The target is a sugar diacid recognition domain-containing protein from Lachnospiraceae.

Target sequence: MITYISHTLAQQIVNTIKDVCSYDINFINPSGTIIASTNSARIGTFHEIGRKAAATGVTIEVAESENFTGTRQGINMPLYHEDNLLAVIGITGSPEKVRKYAFLAQRITSLLIREQELASIVSIRQIRSILSSVPCSTAIHRTRNTF

Starting minibinder sequence: SDDDDNDRIFVLDEETGELREISDEEVREYAKNGYVARILPNKERDEYGRRIYIIILPPAEQQ

Folding the sequences together gives this model.
Amino acid sequence: MITYISHTLAQQIVNTIKDVCSYDINFINPSGTIIASTNSARIGTFHEIGRKAAATGVTIEVAESENFTGTRQGINMPLYHEDNLLAVIGITGSPEKVRKYAFLAQRITSLLIREQELASIVSIRQIRSILSSVPCSTAIHRTRNTF
Amino acid sequence: SDDDDNDRIFVLDEETGELREISDEEVREYAKNGYVARILPNKERDEYGRRIYIIILPPAEQQ
């Protein structure tokens, strides 16, 4: 259904993850280009280990970055959606400190992609009116109530 | 292609401490089972200047 991630959604994803973990986040396309980042100076630059993570499909931790183009310390995690590789999510920081946020970052990313899919399929306002007569199992209403 | 031929991927045998070179196909199998790769700091460069040693570690959670 979704076959690519817009720059707007990618930027929303990295901003949301940083709000939770406080580390800089990169959204890297399969070619290794940073298309969104919480450090705007990195947008448009090449991330060598991000490309490698996309090519191999394995999460890659980088403790020492000096030999890799455009890569800093961090963890670079391939993002799959419906069995398609869409991107790599990079968390900048020492792997020992950022490793604990890897699962949460993947979870946040998946939720935001799912919300975008629901918005593009149907008008959320129209469906919300219809669904107000059923149990609140729709994540959209629950996210409003958590604050 | 030629740009990807310089990468060499190894797995660490925890019992012997020895590195065993693995193929891209083996890397994908490890990734499916939750293994994580780390790039070691003491990388060797050949006369063409490019070697990347990627160590795939077993999952850190319960086995």
């Amino acid at each position: 259904m979704i076959t690519y991630i817009s720059h707007t959604l990618a930027q929303q994803i990295v901003n949301t993850i940083k709000d939770v973990c406080s580390y800089d986040i990169n959204f890297i396309n399969p070619s290794g280009t940073i298309i969104a980042s919480t450090n705007s100076a990195r947008i448009g630059t090449f991330h060598e280990i991000g490309r490698k993570a996309a090519a191999t499909g394995v999460t890659i931790e980088v403790a020492e970055s000096e030999n890799f183009t455009g890569t800093r310390q961090g963890i670079n995690m391939p993002l799959y959606h419906e069995d398609n590789l869409l991107a790599v999510i990079g968390i900048t920081g020492s792997p020992e400190k950022v490793r604990k946020y890897a699962f949460l970052a993947q979870r946040i990313t998946s939720l935001l992609i799912r919300e975008q899919e629901l918005a593009s399929i149907v008008s959320i306002r129209q469906i919300r009116s219809i669904l107000s007569s059923v149990p609140c199992s729709t994540a959209i209403h629950r996210t409003r109530n958590t604050f | 292609s030629d740009d990807d031929d310089n990468d060499r991927i190894f797995v660490l045998d925890e019992e012997t401490g020895e590195l065993r070179e693995i193929s891209d196909e083996e890397v994908r199998e490890y990734a499916k089972n939750g293994y994580v790769a780390r790039i070691l700091p003491n990388k060797e460069r050949d006369e063409y200047g490019r070697r990347i040693y990627i160590i795939i570690l077993p999952p850190a959670e319960q086995q």

All structures and binding changes described here are computed, not measured, and reflect how a structure prediction model rates each variant's interface.

## Round 1: positions 37 and 41

With glutamate in place of the binder's Ala37 and isoleucine in place of its Pro41, the design ranks lower than the starting sequence, the current lead. Ala37 lies in the binder's third strand, touching target Val58 and Ile60 and forming backbone hydrogen bonds with Thr59 and Glu61. Pro41, in the following loop, rests against target Glu64. The variant cannot be placed reliably, perhaps because a charged side chain suits the nonpolar site at 37 poorly.

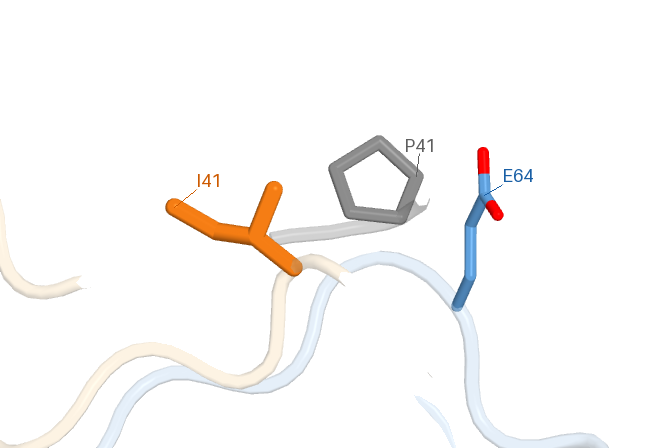
Isoleucine in place of Pro41 near target Glu64, overlaid on the earlier pose, with the old side chain gray, the new one orange and target residues blue. Dashes in these pictures mark polar contacts in a single prediction; some don't hold up in repeat predictions, and the text doesn't count them.

## Round 2: positions 7 and 41

Alanine in place of the binder's Asp7 and serine in place of Pro41 give a predicted loss. Asp7, in the first strand, forms a salt bridge with target Lys52 that alanine cannot make, while serine frees a loop backbone that proline restrains. The variant's binding mode is uncertain, and either mutation could be responsible.

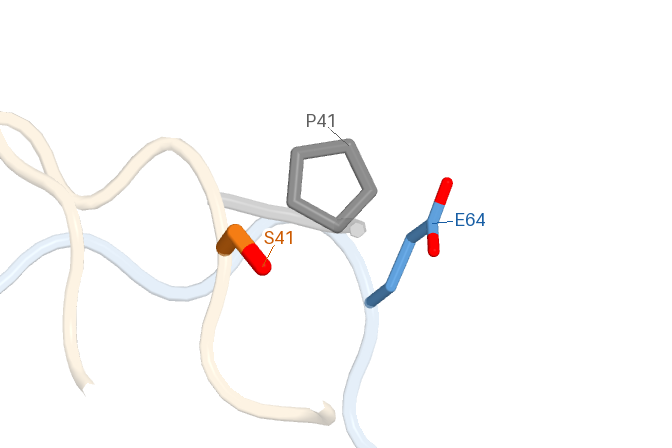
Serine in place of Pro41 near target Glu64, overlaid on the earlier pose.

## Round 3: positions 39 and 41

The modelled interaction gets weaker with threonine in place of the binder's Ile39 and leucine in place of Pro41. Ile39 sits among target Ile49, Ile60 and Phe68, with its backbone hydrogen-bonded to Glu61. No dependable complex emerges. The smaller, more polar threonine probably fills this hydrophobic patch less well, although the proline is also gone.

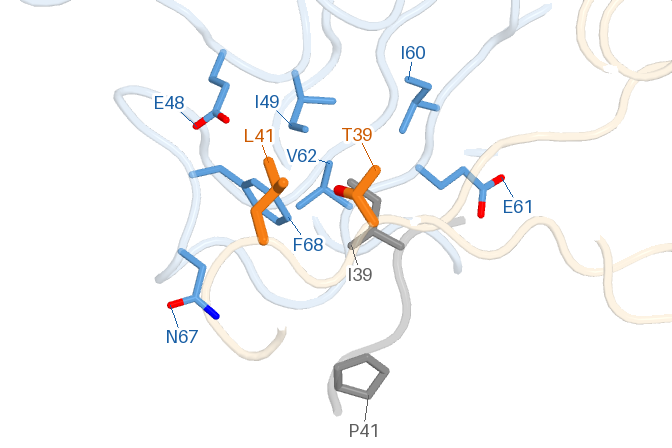
Threonine in place of Ile39 and leucine in place of Pro41, overlaid on the earlier pose near target Ile49, Ile60 and Phe68.

## Round 4: positions 7 and 39

A binder with glutamate in place of Asp7 and serine in place of Ile39 ranks lower. Its position on the target is unresolved. Glutamate retains the charge that pairs with target Lys52, so the likelier cause is serine, which offers little nonpolar surface to the patch around target Ile60 and Phe68.

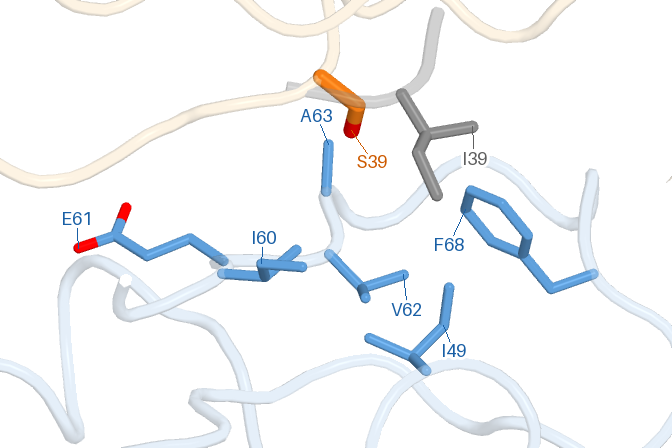
Serine in place of Ile39, with target Ile49, Ile60 and Phe68.

## Round 5: positions 36 and 37

Asparagine in place of both Val36 and Ala37 in the binder brings a predicted loss. In the current lead, Val36 lies against target Thr59 and Glu61, beside the backbone pairing made by Ala37. The model finds no convincing arrangement for the variant. Asparagine is polar and a poor strand former, so it may disturb both packing and pairing.

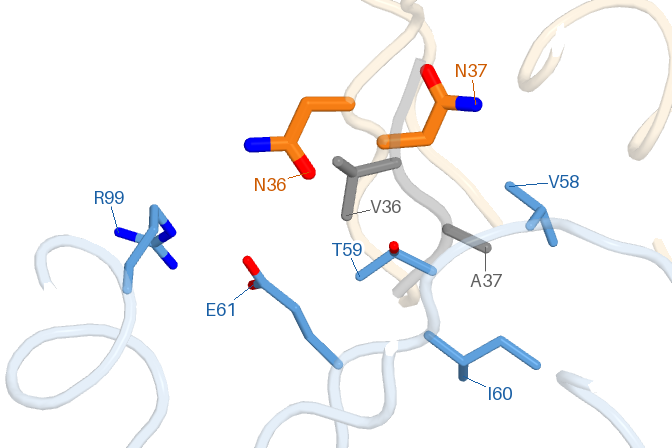
Asparagine in place of Val36 and Ala37, overlaid on the earlier pose along target Val58 to Glu61.

## Round 6: positions 38 and 41

Serine in place of the binder's Arg38, with alanine in place of Pro41, weakens the modelled interaction. Arg38 forms a salt bridge with target Glu61 but also lies near the like-charged target Arg99. Serine gives up both the attraction and the possible repulsion. With the docking uncertain, its effect cannot be separated from that of replacing the proline.

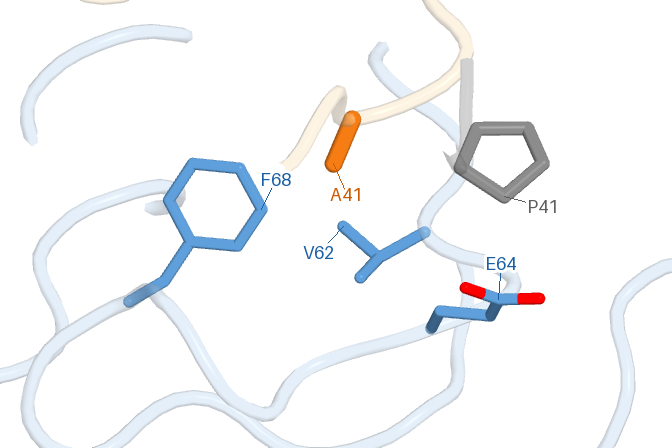
Alanine in place of Pro41, overlaid on the earlier pose near target Val62, Glu64 and Phe68.

## Round 7: positions 37 and 38

The design ranks lower with serine in place of the binder's Ala37 and lysine in place of Arg38. Both mutations are conservative, yet the model cannot settle the variant on the target. Serine adds a hydroxyl beside target Val58 and Ile60, and lysine may engage target Glu61 less well than arginine does.

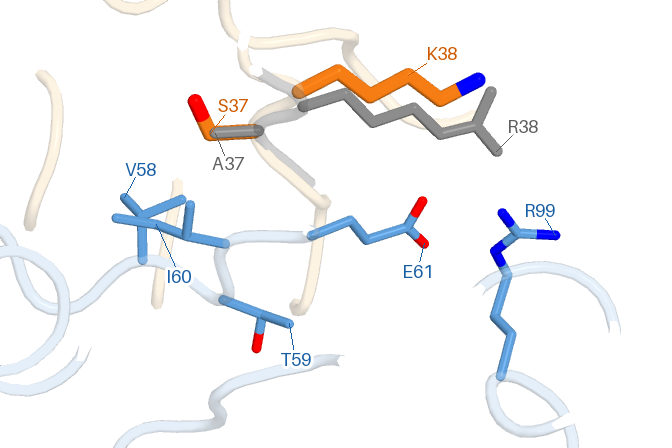
Serine in place of Ala37 and lysine in place of Arg38, with target Val58 to Glu61 and Arg99.

## Round 8: positions 38 and 41

A predicted loss follows from tyrosine in place of the binder's Arg38 and serine in place of Pro41. Tyrosine cannot form the salt bridge with target Glu61, and serine lacks the ring that meets target Glu64. The variant has no trustworthy placement to show which matters more. The starting sequence remains the current lead.

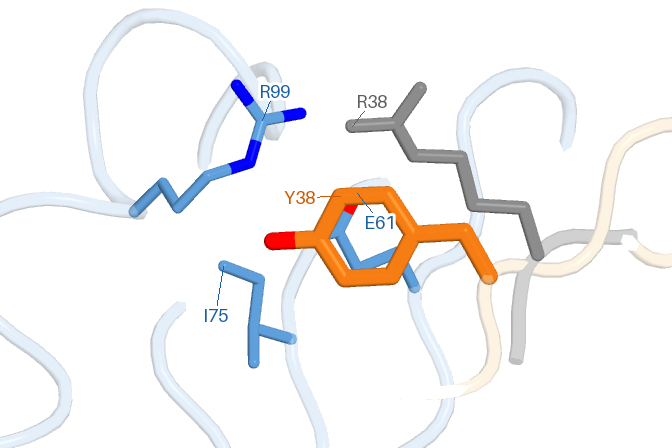
Tyrosine in place of Arg38, overlaid on the earlier pose near target Glu61, Ile75 and Arg99.

## Round 9: positions 24 and 48

With asparagine in place of the binder's Asp24 and glutamine in place of its Tyr48, the modelled interaction gets much stronger. Neither original residue has a stable target contact. Asn24, in the first helix, now grazes target Lys52, Ala55 and Thr56, while Gln48, in a loop, still makes no lasting contact.

Elsewhere, binder Ile39 exchanges target Ile49 for Val62, and binder Asn42 and Arg51 gain hydrogen bonds to target Asn67. This suggests a slightly reseated binder, but the mutated residues' own contacts do not explain so large a gain. Both mutations carry forward in the current lead.

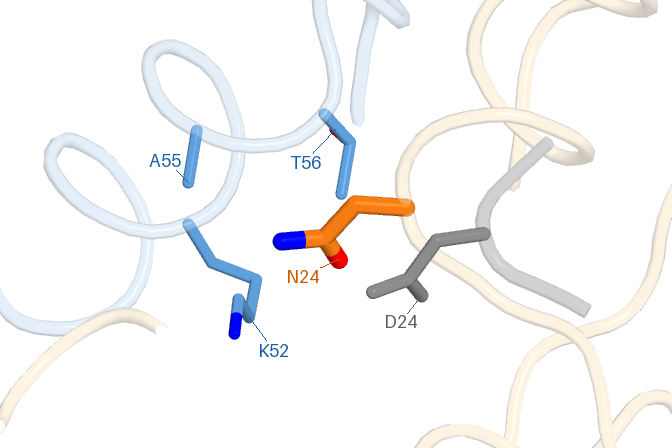
Asparagine in place of Asp24, with target Lys52, Ala55 and Thr56.

## Round 10: positions 36 and 41

Asparagine in place of the binder's Val36 and serine in place of Pro41 produce a large predicted loss. The old contacts with target Thr59, Glu61 and Glu64 give way to an ill-defined complex. Both mutations appear in earlier lower-ranking pairs, consistent with a need for a nonpolar strand residue at 36, a rigid loop at 41, or both.

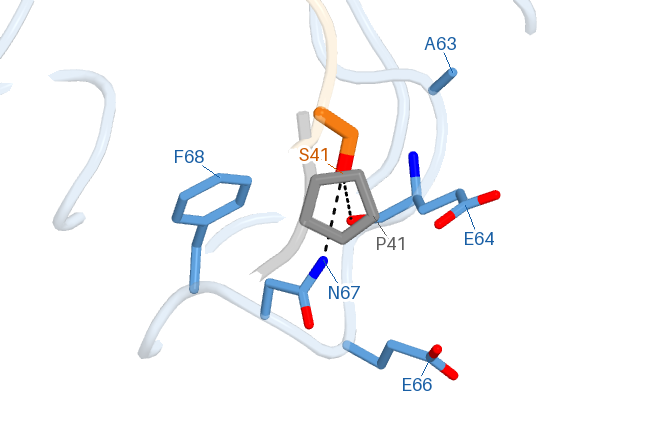
Serine in place of Pro41, with target Glu64, Asn67 and Phe68.

## Round 11: positions 41 and 43

The binder ranks far lower with serine in place of Pro41 and arginine in place of Lys43. These loop residues lie against target Glu64 and Asn67 respectively, and the variant has no reliable docking. Since arginine preserves the charge and length of lysine fairly well, loss of the proline is the more plausible cause.

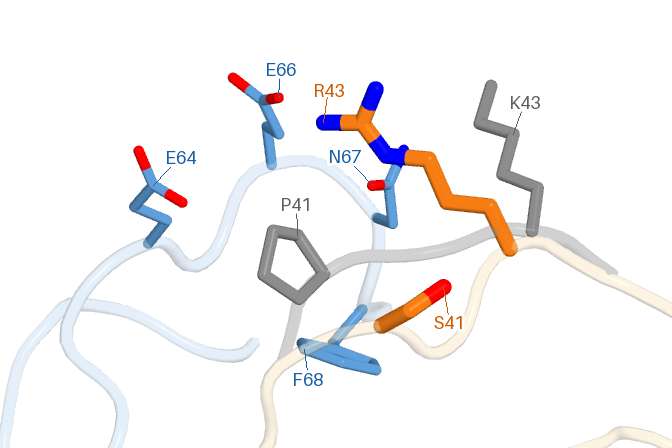
Serine in place of Pro41 and arginine in place of Lys43, overlaid on the earlier pose near target Glu64 and Asn67.

## Round 12: positions 3 and 51

Proline in place of the binder's Asp3 and lysine in place of its Arg51 weaken the modelled interaction. Position 3 has no persistent target contact either way. Binder Arg51, in the fourth strand, forms a salt bridge with target Glu48 and a hydrogen bond to the backbone of target Asn67. Lysine keeps only the salt bridge, and binder Asn42 also loses its bond to Asn67. Arginine's branched tip seems better able to serve both partners.

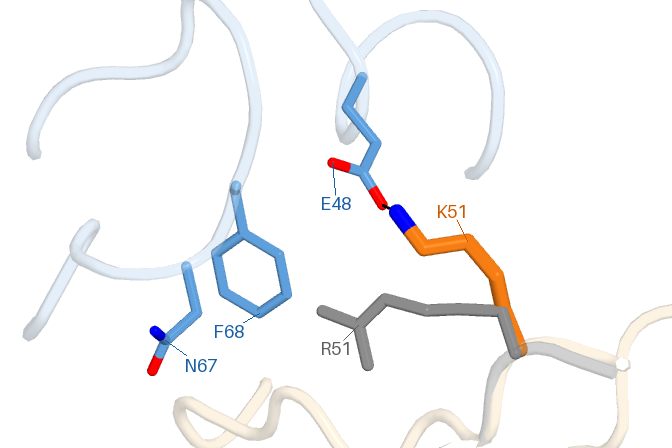
Lysine in place of binder Arg51, with target Glu48, Asn67 and Phe68.

## Round 13: positions 43 and 51

Arginine in place of the binder's Lys43, with lysine in place of its Arg51, gives a predicted loss. Arg43 stays against target Asn67 and adds a hydrogen bond to the backbone of target Glu66. However, the bonds from binder positions 42 and 51 to Asn67 again disappear, supporting the inference that charge alone is insufficient at 51. Binder Val27 and Ala37 also lose target Val58, while Ala31 gains target Gly57.

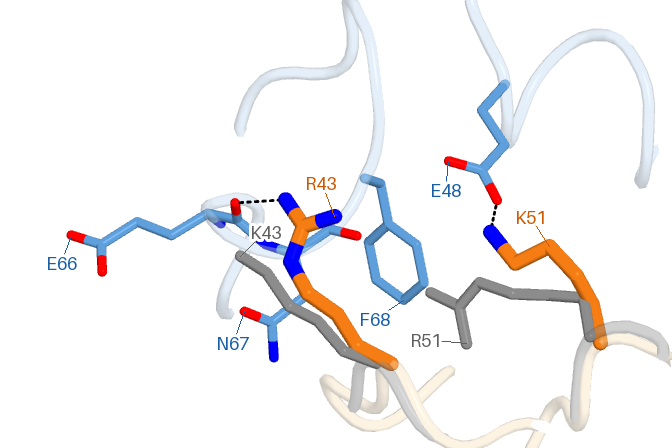
Lysine in place of binder Arg51 and arginine in place of Lys43, with target Glu48, Glu66 and Asn67.

## Round 14: positions 9 and 36

The modelled interaction gets much weaker with alanine in place of the binder's Ile9 and threonine in place of Val36. Ile9 brushes target Lys52 and Thr56, which alanine no longer reaches. Thr36 retains valine's contacts with target Thr59 and Glu61.

The wider changes may matter more. Binder Val27 loses target Thr56, Asn42 its bond to target Asn67, and Arg51 its salt bridge with target Glu48. Binder Arg38 gains a salt bridge with target Glu61 and touches Ala63, but also approaches the like-charged Arg99.

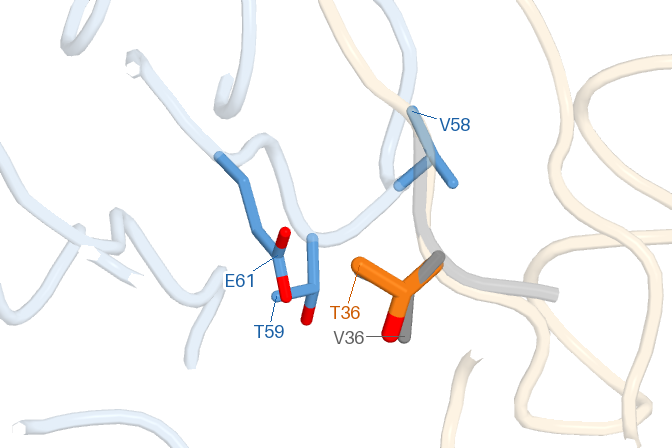
Threonine in place of Val36, with target Val58, Thr59 and Glu61.

## Round 15: positions 27 and 28

With alanine in place of Val27 and phenylalanine in place of Arg28, both in the binder's first helix, the design ranks far lower. Val27 covers target Thr56 and Val58, whereas alanine only skims Val58, and binder Ala37 loses Val58 too. Phe28 lies against target Gly57, which arginine only brushes, but this probably cannot offset the reduced packing around Val58.

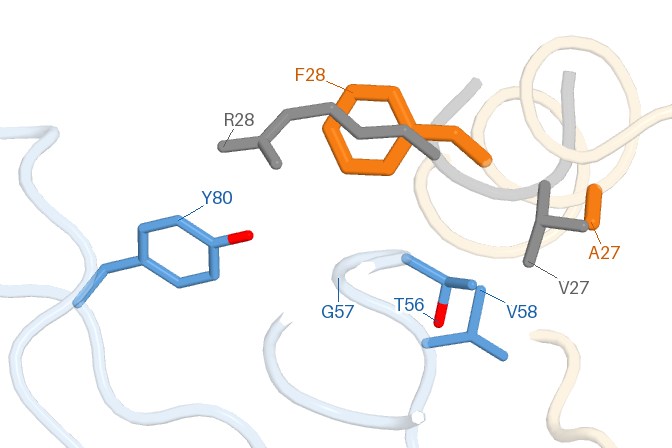
Phenylalanine in place of Arg28 and alanine in place of Val27, with target Thr56, Gly57 and Val58.

## Round 16: positions 5 and 9

Proline in place of the binder's Asp5 and threonine in place of Ile9 give a predicted gain. Pro5 lightly touches target Arg51, where aspartate has no regular contact. Thr9 turns isoleucine's marginal contact with target Lys52 into packing and a hydrogen bond, and binder Asn24 also bonds to that lysine. A hydroxyl, which isoleucine and alanine both lack, may suit this site, though the proline could contribute. Both mutations join the current lead.

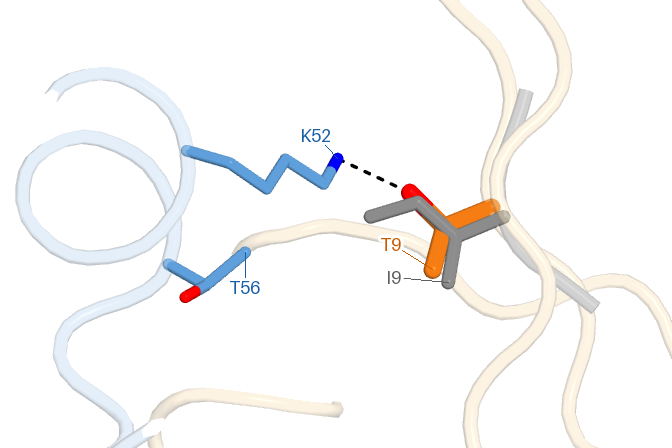
Threonine in place of Ile9, with target Lys52 and Thr56.

## Round 17: positions 40 and 53

A large predicted loss accompanies aspartate in place of the binder's Leu40 and leucine in place of Tyr53. Leu40 is only in glancing contact with target Phe68. Tyr53, in the fourth strand, hydrogen-bonds to target Glu48 and lies against it, Ile49, Lys52 and Phe68. The model cannot position the variant with confidence. Leucine lacks both the ring and the hydroxyl, and a charge beside Phe68 may add to the cost.

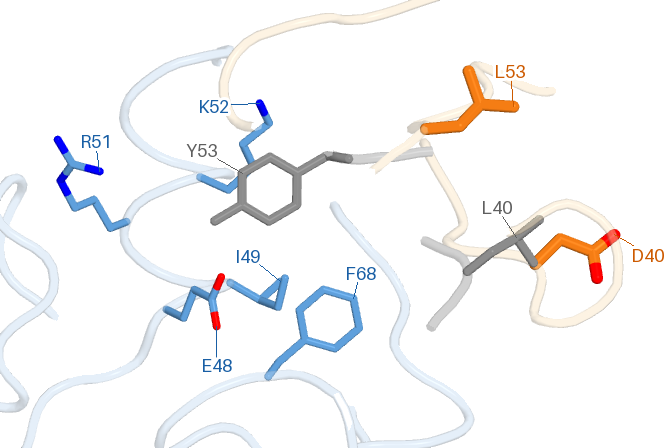
Leucine in place of Tyr53 and aspartate in place of Leu40, with target Glu48, Ile49, Lys52 and Phe68.

## Round 18: positions 7 and 58

The design ranks higher with glutamate in place of the binder's Asp7 and lysine in place of its Pro58. Aspartate pairs only with target Lys52, while the longer glutamate bridges both target Arg51 and Lys52. Binder Asn24 loses its bond to Lys52, and Val36 its contact with target Glu61. Position 58 holds no target contact before or after, so the added salt bridge is the visible explanation, though it is not isolated. Both mutations enter the current lead.

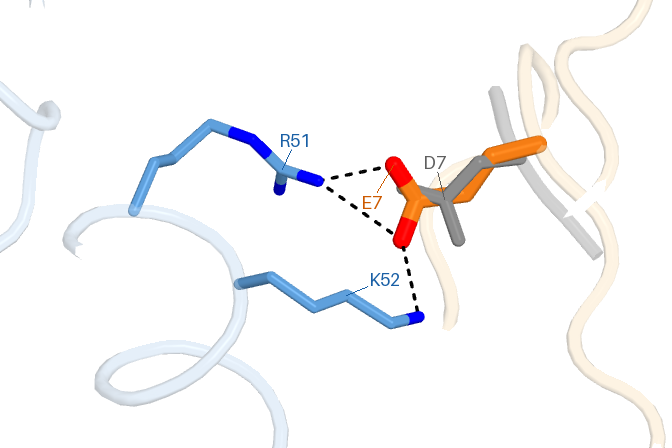
Glutamate in place of Asp7, with target Arg51 and Lys52.

## Round 19: positions 7 and 40

Isoleucine in place of the binder's Glu7 and alanine in place of Leu40 leave the modelled interaction essentially unchanged. Ile7 gives up the salt bridges and merely grazes target Lys52, while Ala40 touches target Phe68 as lightly as leucine does. Unless the mutations offset each other, those salt bridges are dispensable, which casts doubt on their role in round 18. Neither mutation is retained.

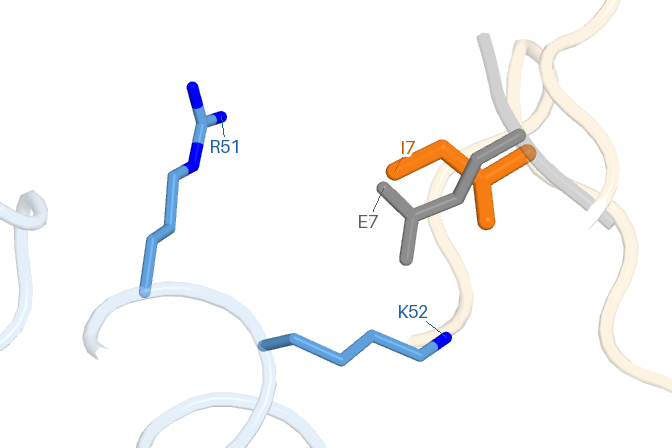
Isoleucine in place of Glu7, with target Arg51 and Lys52.

## What the predictions favor

The best design overall is the round 18 variant, which ranks far higher than the start and has a confidently predicted interface. It carries Pro5, Glu7, Thr9, Asn24, Gln48 and Lys58.

Final sequence: SDDDPNERTFVLDEETGELREISNEEVREYAKNGYVARILPNKERDEQGRRIYIIILKPAEQQ

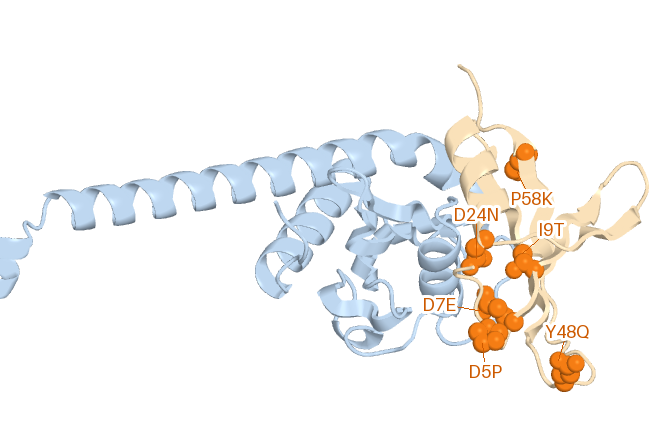
The final complex, with the target pale blue, the binder pale orange and side chains that differ from the start as orange spheres.

Because every mutation is tested in a pair, preferences at single positions are inferences. The predictions favor a binder strand that pairs with the backbone of target Thr59 and Glu61, with valine at 36, a small nonpolar alanine at 37 and a hydrophobic isoleucine at 39 against target Ile60, Val62 and Phe68. Binder Val27 and Ala31 complete the packing on target Val58. Every variant replacing Pro41 or Arg38 ranks lower, although the Arg38 salt bridge is absent from the final interface.

Around target Glu48 and Asn67, the predictions favor arginine at binder position 51 and tyrosine at 53, whose ring also meets target Phe68. Along the target helix, they favor small neutral polar residues: Thr9 at Lys52 and Asn24 at Thr56. Glutamate at 7 complements target Arg51 and Lys52 but appears optional.

The changes to avoid, on these predictions, are polar or charged side chains at binder positions 36, 37 and 39, replacement of Pro41, lysine at 51, alanine at 9 or 27, and loss of Tyr53, particularly alongside an acid at 40.